Biochemist: The target is a DUF6876 domain-containing protein, with this sequence: MTLSKSDLSQFYGTTAYHPWSILFRNMFLTDGAKHVAEEGNAYWLMDAIASHQPDCLKHQMLREIQFWKLERKGNGAVLTCKKDSGHKPTVRQEIEFTDFPLDEIALYVAPIDDRRYVIMLPTEN

The starting antibody Fv is: VH: EVQLVESGGGLVQPGGSLRLSCAASGFSLSFFYMHWVRQAPGKGLEWVASIFLDVSVASYADSVKGRFTISADTSKNTAYLQMNSLRAEDTAVYYCARQILKQLRYWGQGTLVTVSS VL: DIQMTQSPSSLSASVGDRVTITCRASQSEGISLAWYQQKPGKAPKLLIYSDDILQSGVPSRFSGSRSGTDFTLTISSLQPEDFATYYCQQNLFIPVTFGQGTKVEIK

Folding the sequences together gives this model.
Amino acid sequence: MTLSKSDLSQFYGTTAYHPWSILFRNMFLTDGAKHVAEEGNAYWLMDAIASHQPDCLKHQMLREIQFWKLERKGNGAVLTCKKDSGHKPTVRQEIEFTDFPLDEIALYVAPIDDRRYVIMLPTEN
Amino acid sequence: EVQLVESGGGLVQPGGSLRLSCAASGFSLSFFYMHWVRQAPGKGLEWVASIFLDVSVASYADSVKGRFTISADTSKNTAYLQMNSLRAEDTAVYYCARQILKQLRYWGQGTLVTVSS
Amino acid sequence: DIQMTQSPSSLSASVGDRVTITCRASQSEGISLAWYQQKPGKAPKLLIYSDDILQSGVPSRFSGSRSGTDFTLTISSLQPEDFATYYCQQNLFIPVTFGQGTKVEIK
């Protein structure tokens, strides 16, 4: 378990957009999001976010930016996606079990261009 | 729709103080880097400060460190720039801007600050 | 700190001309550059981001490119509405830095 909250503060930009999955070819990770996936053993989280994109992209506000949050709850977690702070989650997924090392994490999704999207840390936005 | 409206500019003497406001609508400013960028008459763009409330980070250009303070009030969805010890070279139009993917995509109209005796 | 050196500082051109503006970063690794257009009395407008991606609504005569630390904005056939000042910007590293600007004027 090597992921820490202080490690995330060093990511305020990215050197590249990193592919990670042949299933989600239009989705990419920033340096910070890749760090979370690798050091938090959390590629499953990136997969979960990517799997919701068809439903998310039906919503105009979520095509501009998406606010994802994973919050630990007991042995599991709750994954949410919001359009903005004042909105109810457009996506809510209960995760029965996870060993994700942090109590919570925020991730944003935004378009790189007309077809491609990136998962990033809020500080990399 | 997303809007940013700056206010609070005006004429002030050297050594004086002024507080600029950037009222945001159509989004919660707490989820974004918000920036102040200034432009002296006939000159280029100069970044002044940024704030990201989600991780409590504020940053400043060297030219304003110690004199300017960026802040925000989420209940009013408004960012602020407190400018103290003003100098003639602080004379500029001050813009606020919202960042997405390191781009300043949305800009306000600007507010003029004139520092003159 | 990353210095952004923009050239030329001004140029005169005619409608239909090909215009090239260059921005040089003091550091190459990981820079993602944006280009802004500004008309007198108006706020800057984003044209190009991530070196070469056109913002929605920007005409295709605008293009961006990168070679190492050299970034280029090109207007393939200048139009009357393109007479403006252009700025490059990096925001990968704090402090955020702009080039000094290039004023494109009618000849």

Structural biologist: All the structures and binding outcomes here are computed predictions, not measurements.

Biochemist: Numbering sequentially along each chain, what's the verdict on heavy-chain F32R with light-chain I53L?

Structural biologist: Unfavorable: weaker predicted binding. Heavy-chain F32, in CDR-H1, rests against target I65 and F67, and light-chain I53 against target I112. The variant cannot be placed reliably. A charged arginine probably suits that greasy patch poorly, but either change could be responsible.

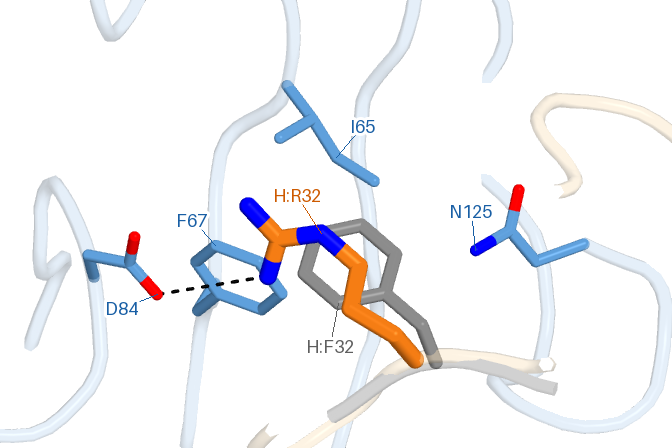
Heavy-chain F32R near target I65 and F67, with the old side chain gray, the new one orange and target residues blue. Throughout, dashed lines are the polar contacts of just the one model drawn; some don't hold up in repeat predictions, and the text doesn't count them.

Biochemist: If I introduce heavy-chain I100R, does binding go down?

Structural biologist: No, it is predicted to go up. This CDR-H3 isoleucine merely leans on target E64. Arginine forms a salt bridge there and reaches target P111, hydrogen-bonding to its backbone. A polar partner seems to suit this acidic spot, and the change is kept.

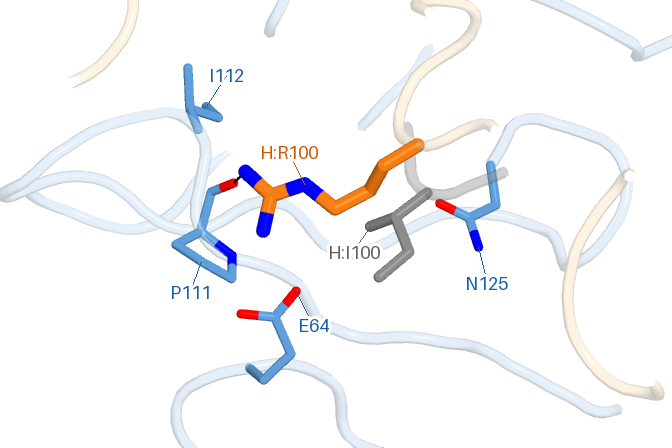
Heavy-chain I100R with target E64, P111 and I112.

Biochemist: Does the variant with heavy-chain S28Y, F31V and F52V bind less or more avidly than the best design so far?

Structural biologist: Less avidly, by prediction. Heavy-chain S28 grazes target D84 and S85, F31 covers those two and target F67, and F52 lies against target P122 and T123. No dependable pose emerges afterward. Shrinking two aromatic rings may cost packing, though the tyrosine could also contribute.

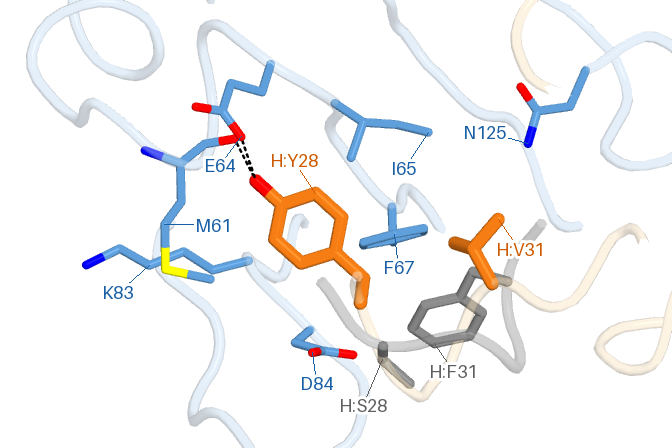
Heavy-chain F31V and S28Y near target F67 and D84.

Biochemist: What's the verdict on heavy-chain Y33H with light-chain S50R and L92I?

Structural biologist: Weaker binding is expected. Light-chain R50 gains a hydrogen bond to the target T15 backbone and presses against target Y17, which serine only brushed. But heavy-chain position 33 leaves target T123 and merely skims N125, while light-chain position 92 loses target G13. Those losses may outweigh the gain.

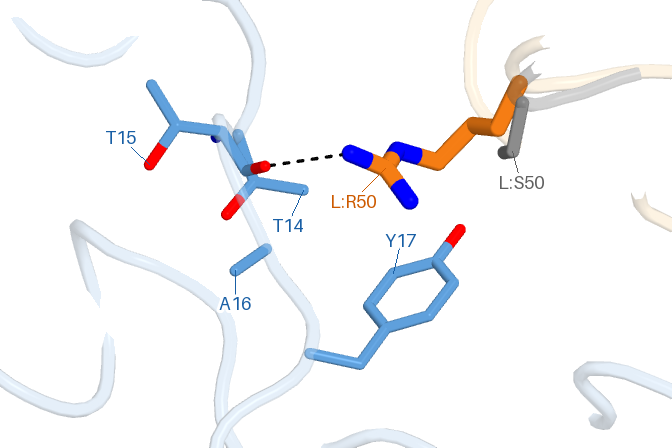
Light-chain S50R beside target T15 and Y17.

Biochemist: With heavy-chain K102R and light-chain S32N, does binding drop?

Structural biologist: No, modelled binding rises, and both are carried forward. The CDR-H3 arginine keeps lysine's hydrogen bonds to the backbone of target Y12 and T123, and its packing against Y12, G13 and E124. It adds a backbone-to-backbone bond with target N125. Light-chain N32 lightly touches target T14, where serine had no steady contact. Either could supply the gain.

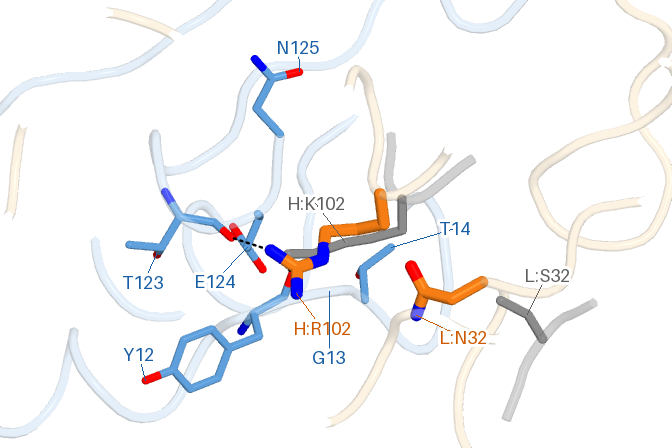
Heavy-chain K102R and light-chain S32N with target Y12, T14, T123 and N125.

Biochemist: Is heavy-chain F31P a more or less avid binder?

Structural biologist: Much less avid in the prediction, with no trustworthy pose. Besides covering target F67, D84 and S85, the phenylalanine hydrogen-bonds through its backbone to target Y108. Proline has no amide hydrogen and restricts the backbone, so it may disrupt that bond and the shape of CDR-H1.

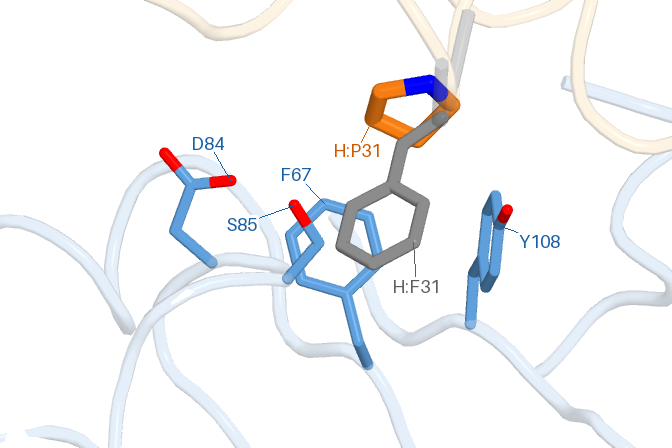
Heavy-chain F31P with target F67, D84, S85 and Y108.

Biochemist: And the verdict on heavy-chain L101G?

Structural biologist: Very unfavorable: far weaker predicted binding. This CDR-H3 leucine nestles against target M120 while its backbone bonds to target N125. With glycine, the binder's placement becomes uncertain, plausibly because a hydrophobic anchor is gone and the loop is floppier.

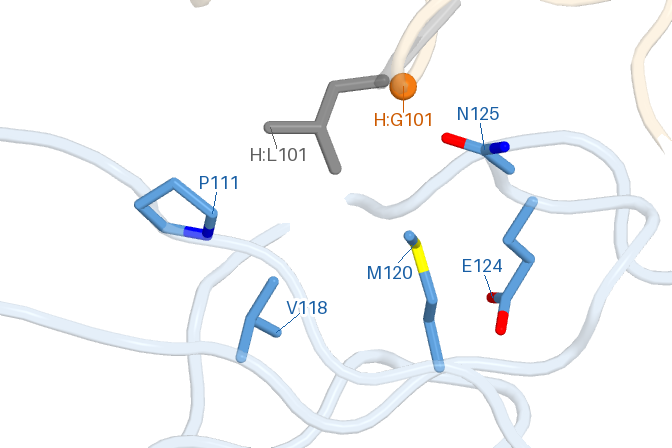
Heavy-chain L101G, laid onto the earlier design's pose, near target V118, M120 and N125.

Biochemist: If I introduce heavy-chain V55M and light-chain I94K, does binding go down?

Structural biologist: Yes, it is predicted to drop sharply, and no reliable pose remains. Neither original residue, in CDR-H2 and CDR-L3 respectively, touches the target steadily in this design, so the contacts don't explain it.

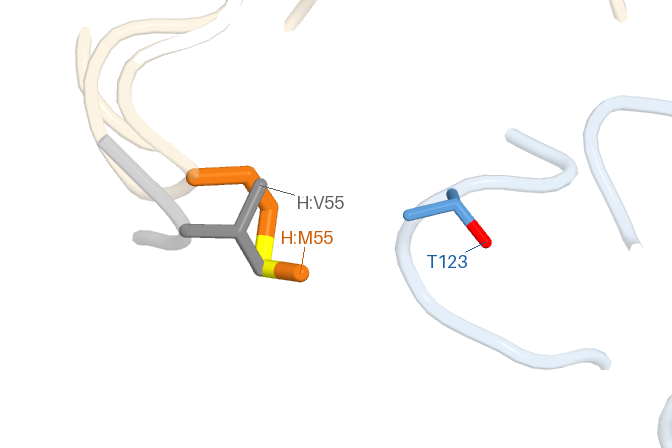
Heavy-chain V55M near target T123.

Biochemist: How avidly does the variant with heavy-chain S28T and R100Q plus light-chain G30V bind?

Structural biologist: Far more avidly, by prediction, so all three stay. Heavy-chain T28 hydrogen-bonds to target D84 and S85 and sits snugly against S85, where serine made only glancing contact. Heavy-chain Q100 keeps the bond arginine makes by now to the target E64 backbone, but gives up P111. Light-chain V30 loses glycine's faint contact with target T14 and T15. Threonine's firmer hold is a plausible cause, though no change is isolated. Position 100 apparently doesn't require a charge.

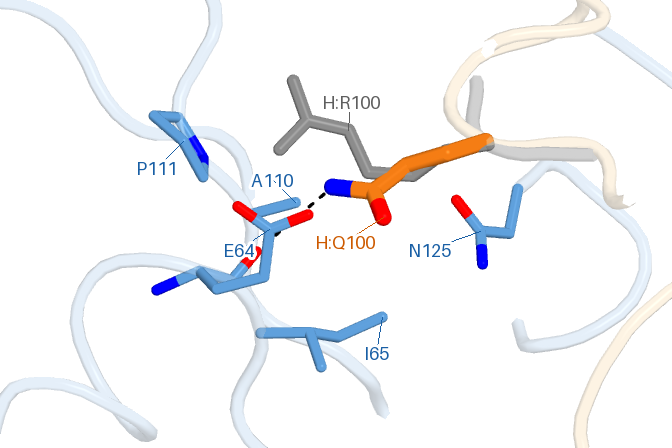
Heavy-chain R100Q with target E64 and P111.

Biochemist: What's the verdict on heavy-chain F27L and F52W?

Structural biologist: Much weaker computed binding. Leucine loses phenylalanine's slight touch on target D84, while tryptophan still meets target P122 and T123. Elsewhere, heavy-chain T28 lets go of target S85 and heavy-chain Y33 of T123, despite added packing from heavy-chain R102 and light-chain I53. The larger ring or an altered CDR-H1 may shift the fit.

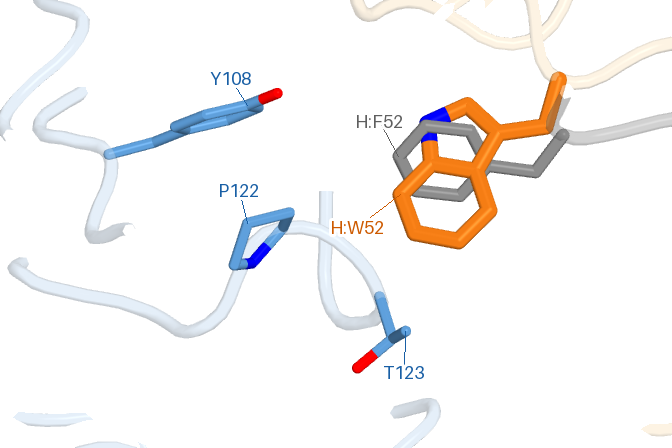
Heavy-chain F52W against target P122 and T123.

Biochemist: Do heavy-chain Q99M and light-chain I31R lower binding?

Structural biologist: No, it holds about steady in the prediction, and neither is kept. Methionine cannot make glutamine's side-chain hydrogen bond to the target N125 backbone and only grazes that residue. Light-chain R31 loses isoleucine's contact with target T15. Both contacts seem dispensable here.

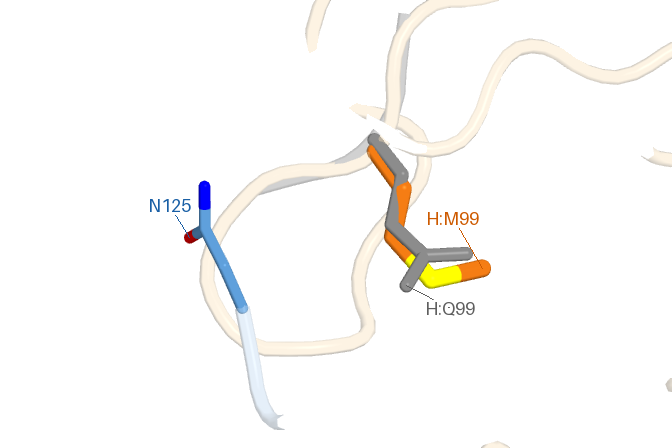
Heavy-chain Q99M beside target N125.

Biochemist: Does heavy-chain F31Q bind less or more avidly?

Structural biologist: More avidly, as modelled, and it joins the best design so far. Glutamine preserves the packing against target F67 and the backbone bond to Y108, and adds a hydrogen bond to the target S85 backbone. Unlike proline, it leaves the amide hydrogen available, and its polar tip probably suits that loop better than a ring does.

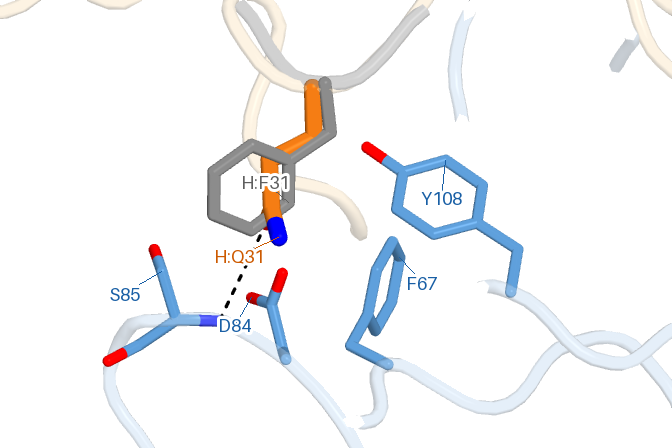
Heavy-chain F31Q with target F67, S85 and Y108.

Biochemist: What's the verdict on heavy-chain Y106R?

Structural biologist: Indifferent: no real change in predicted binding, so tyrosine stays. Its hydrogen bond to target E64 becomes a salt bridge. Heavy-chain R98 already pairs with that glutamate, so another positive charge may add little.

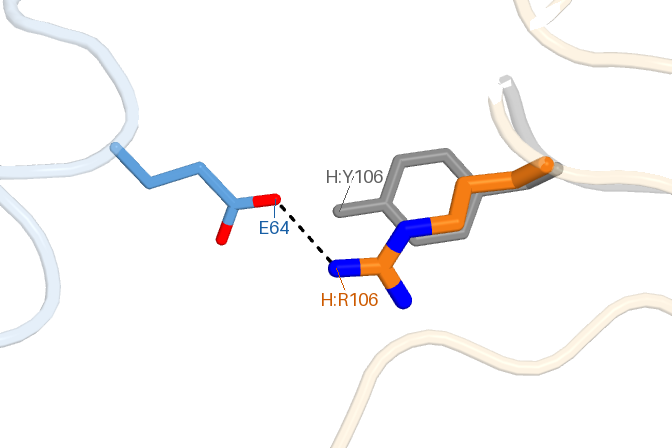
Heavy-chain Y106R with target E64.

Biochemist: If I combine heavy-chain F27L, T28S and L101E, does binding go down?

Structural biologist: Yes, predicted binding falls steeply, and the pose is unresolved. The changes affect F27's light contact with target D84, T28's hydrogen bonds to D84 and S85, and L101's packing against target M120. A carboxylate on that hydrophobic surface is likely costly, consistent with the glycine result. However, F27L also appears in an earlier, much weaker variant, so the blame may be shared.

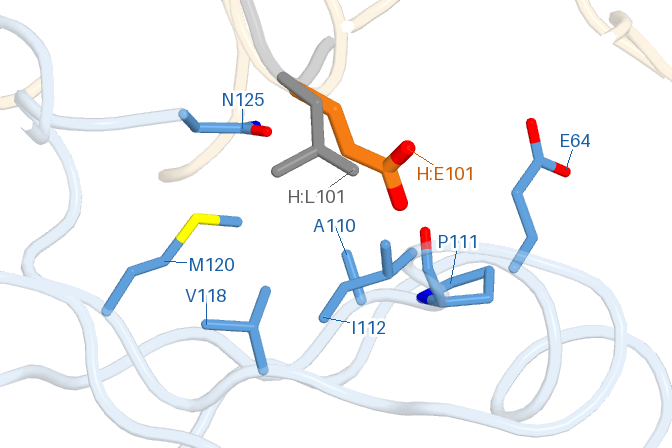
Heavy-chain L101E, laid onto the earlier design's pose, near target A110, V118 and M120.

Biochemist: Is heavy-chain R98Y with light-chain N91L more or less avid?

Structural biologist: Far less avid, by prediction, with no credible pose. Tyrosine cannot reproduce arginine's salt bridge to target E64, a likely cost. Light-chain N91 only brushes target Y12, but its replacement may matter too.

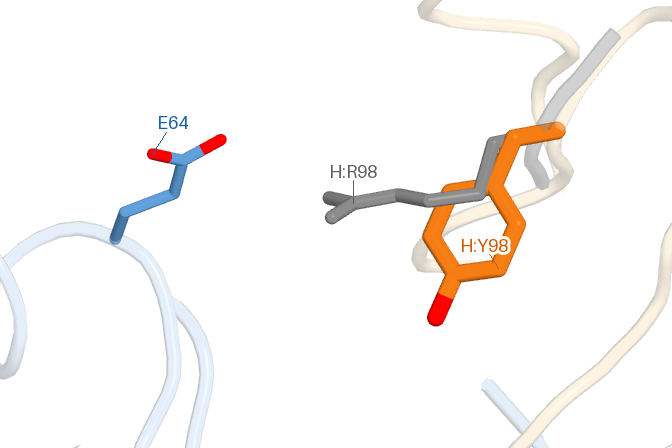
Heavy-chain R98Y, laid onto the earlier design's pose, near target E64.

Biochemist: Which design comes out best overall?

Structural biologist: The one carrying heavy-chain S28T, F31Q, I100Q and K102R with light-chain G30V and S32N. It has a confidently modelled interface and is predicted to bind far better than the start: VH: EVQLVESGGGLVQPGGSLRLSCAASGFTLSQFYMHWVRQAPGKGLEWVASIFLDVSVASYADSVKGRFTISADTSKNTAYLQMNSLRAEDTAVYYCARQQLRQLRYWGQGTLVTVSS VL: DIQMTQSPSSLSASVGDRVTITCRASQSEVINLAWYQQKPGKAPKLLIYSDDILQSGVPSRFSGSRSGTDFTLTISSLQPEDFATYYCQQNLFIPVTFGQGTKVEIK

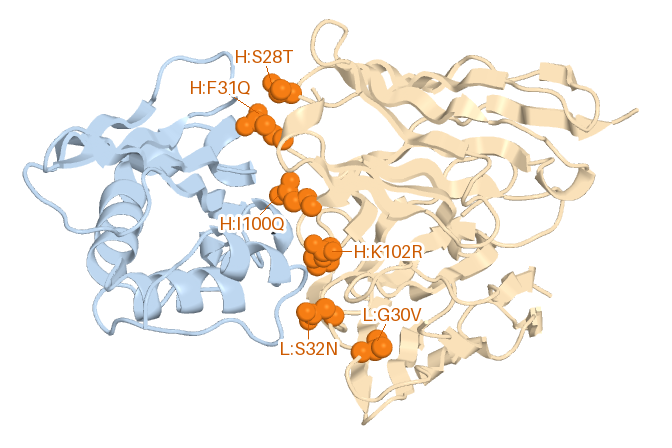
The whole final complex, with the target pale blue, the binder pale orange and side chains that differ from the start as orange spheres.

Biochemist: So what does this target want from a binder?

Structural biologist: The predictions favor hydrophobic anchors with polar partners around them. On the heavy chain, that means leucine at 101 against target M120, and aromatics at 32 against I65 and F67 and at 33 and 52 around T123. They favor threonine at 28 and glutamine at 31 for the target's D84–S85 loop, arginine at 98 and a hydrogen-bond donor at 100 for E64, and arginine at 102 for the Y12 and T123 backbones. The light chain supports this along target Y12 to T15, with N32 bonding to the T14 backbone.

They disfavor heavy-chain proline at 31 and glycine at 101. Less certainly, since these come in combinations, avoid a charge at heavy-chain 32 or 101, replacing heavy-chain F27 or R98, and resizing F52. Be cautious too with heavy-chain V55 and light-chain I94, which end up against target T123 and Y12, respectively.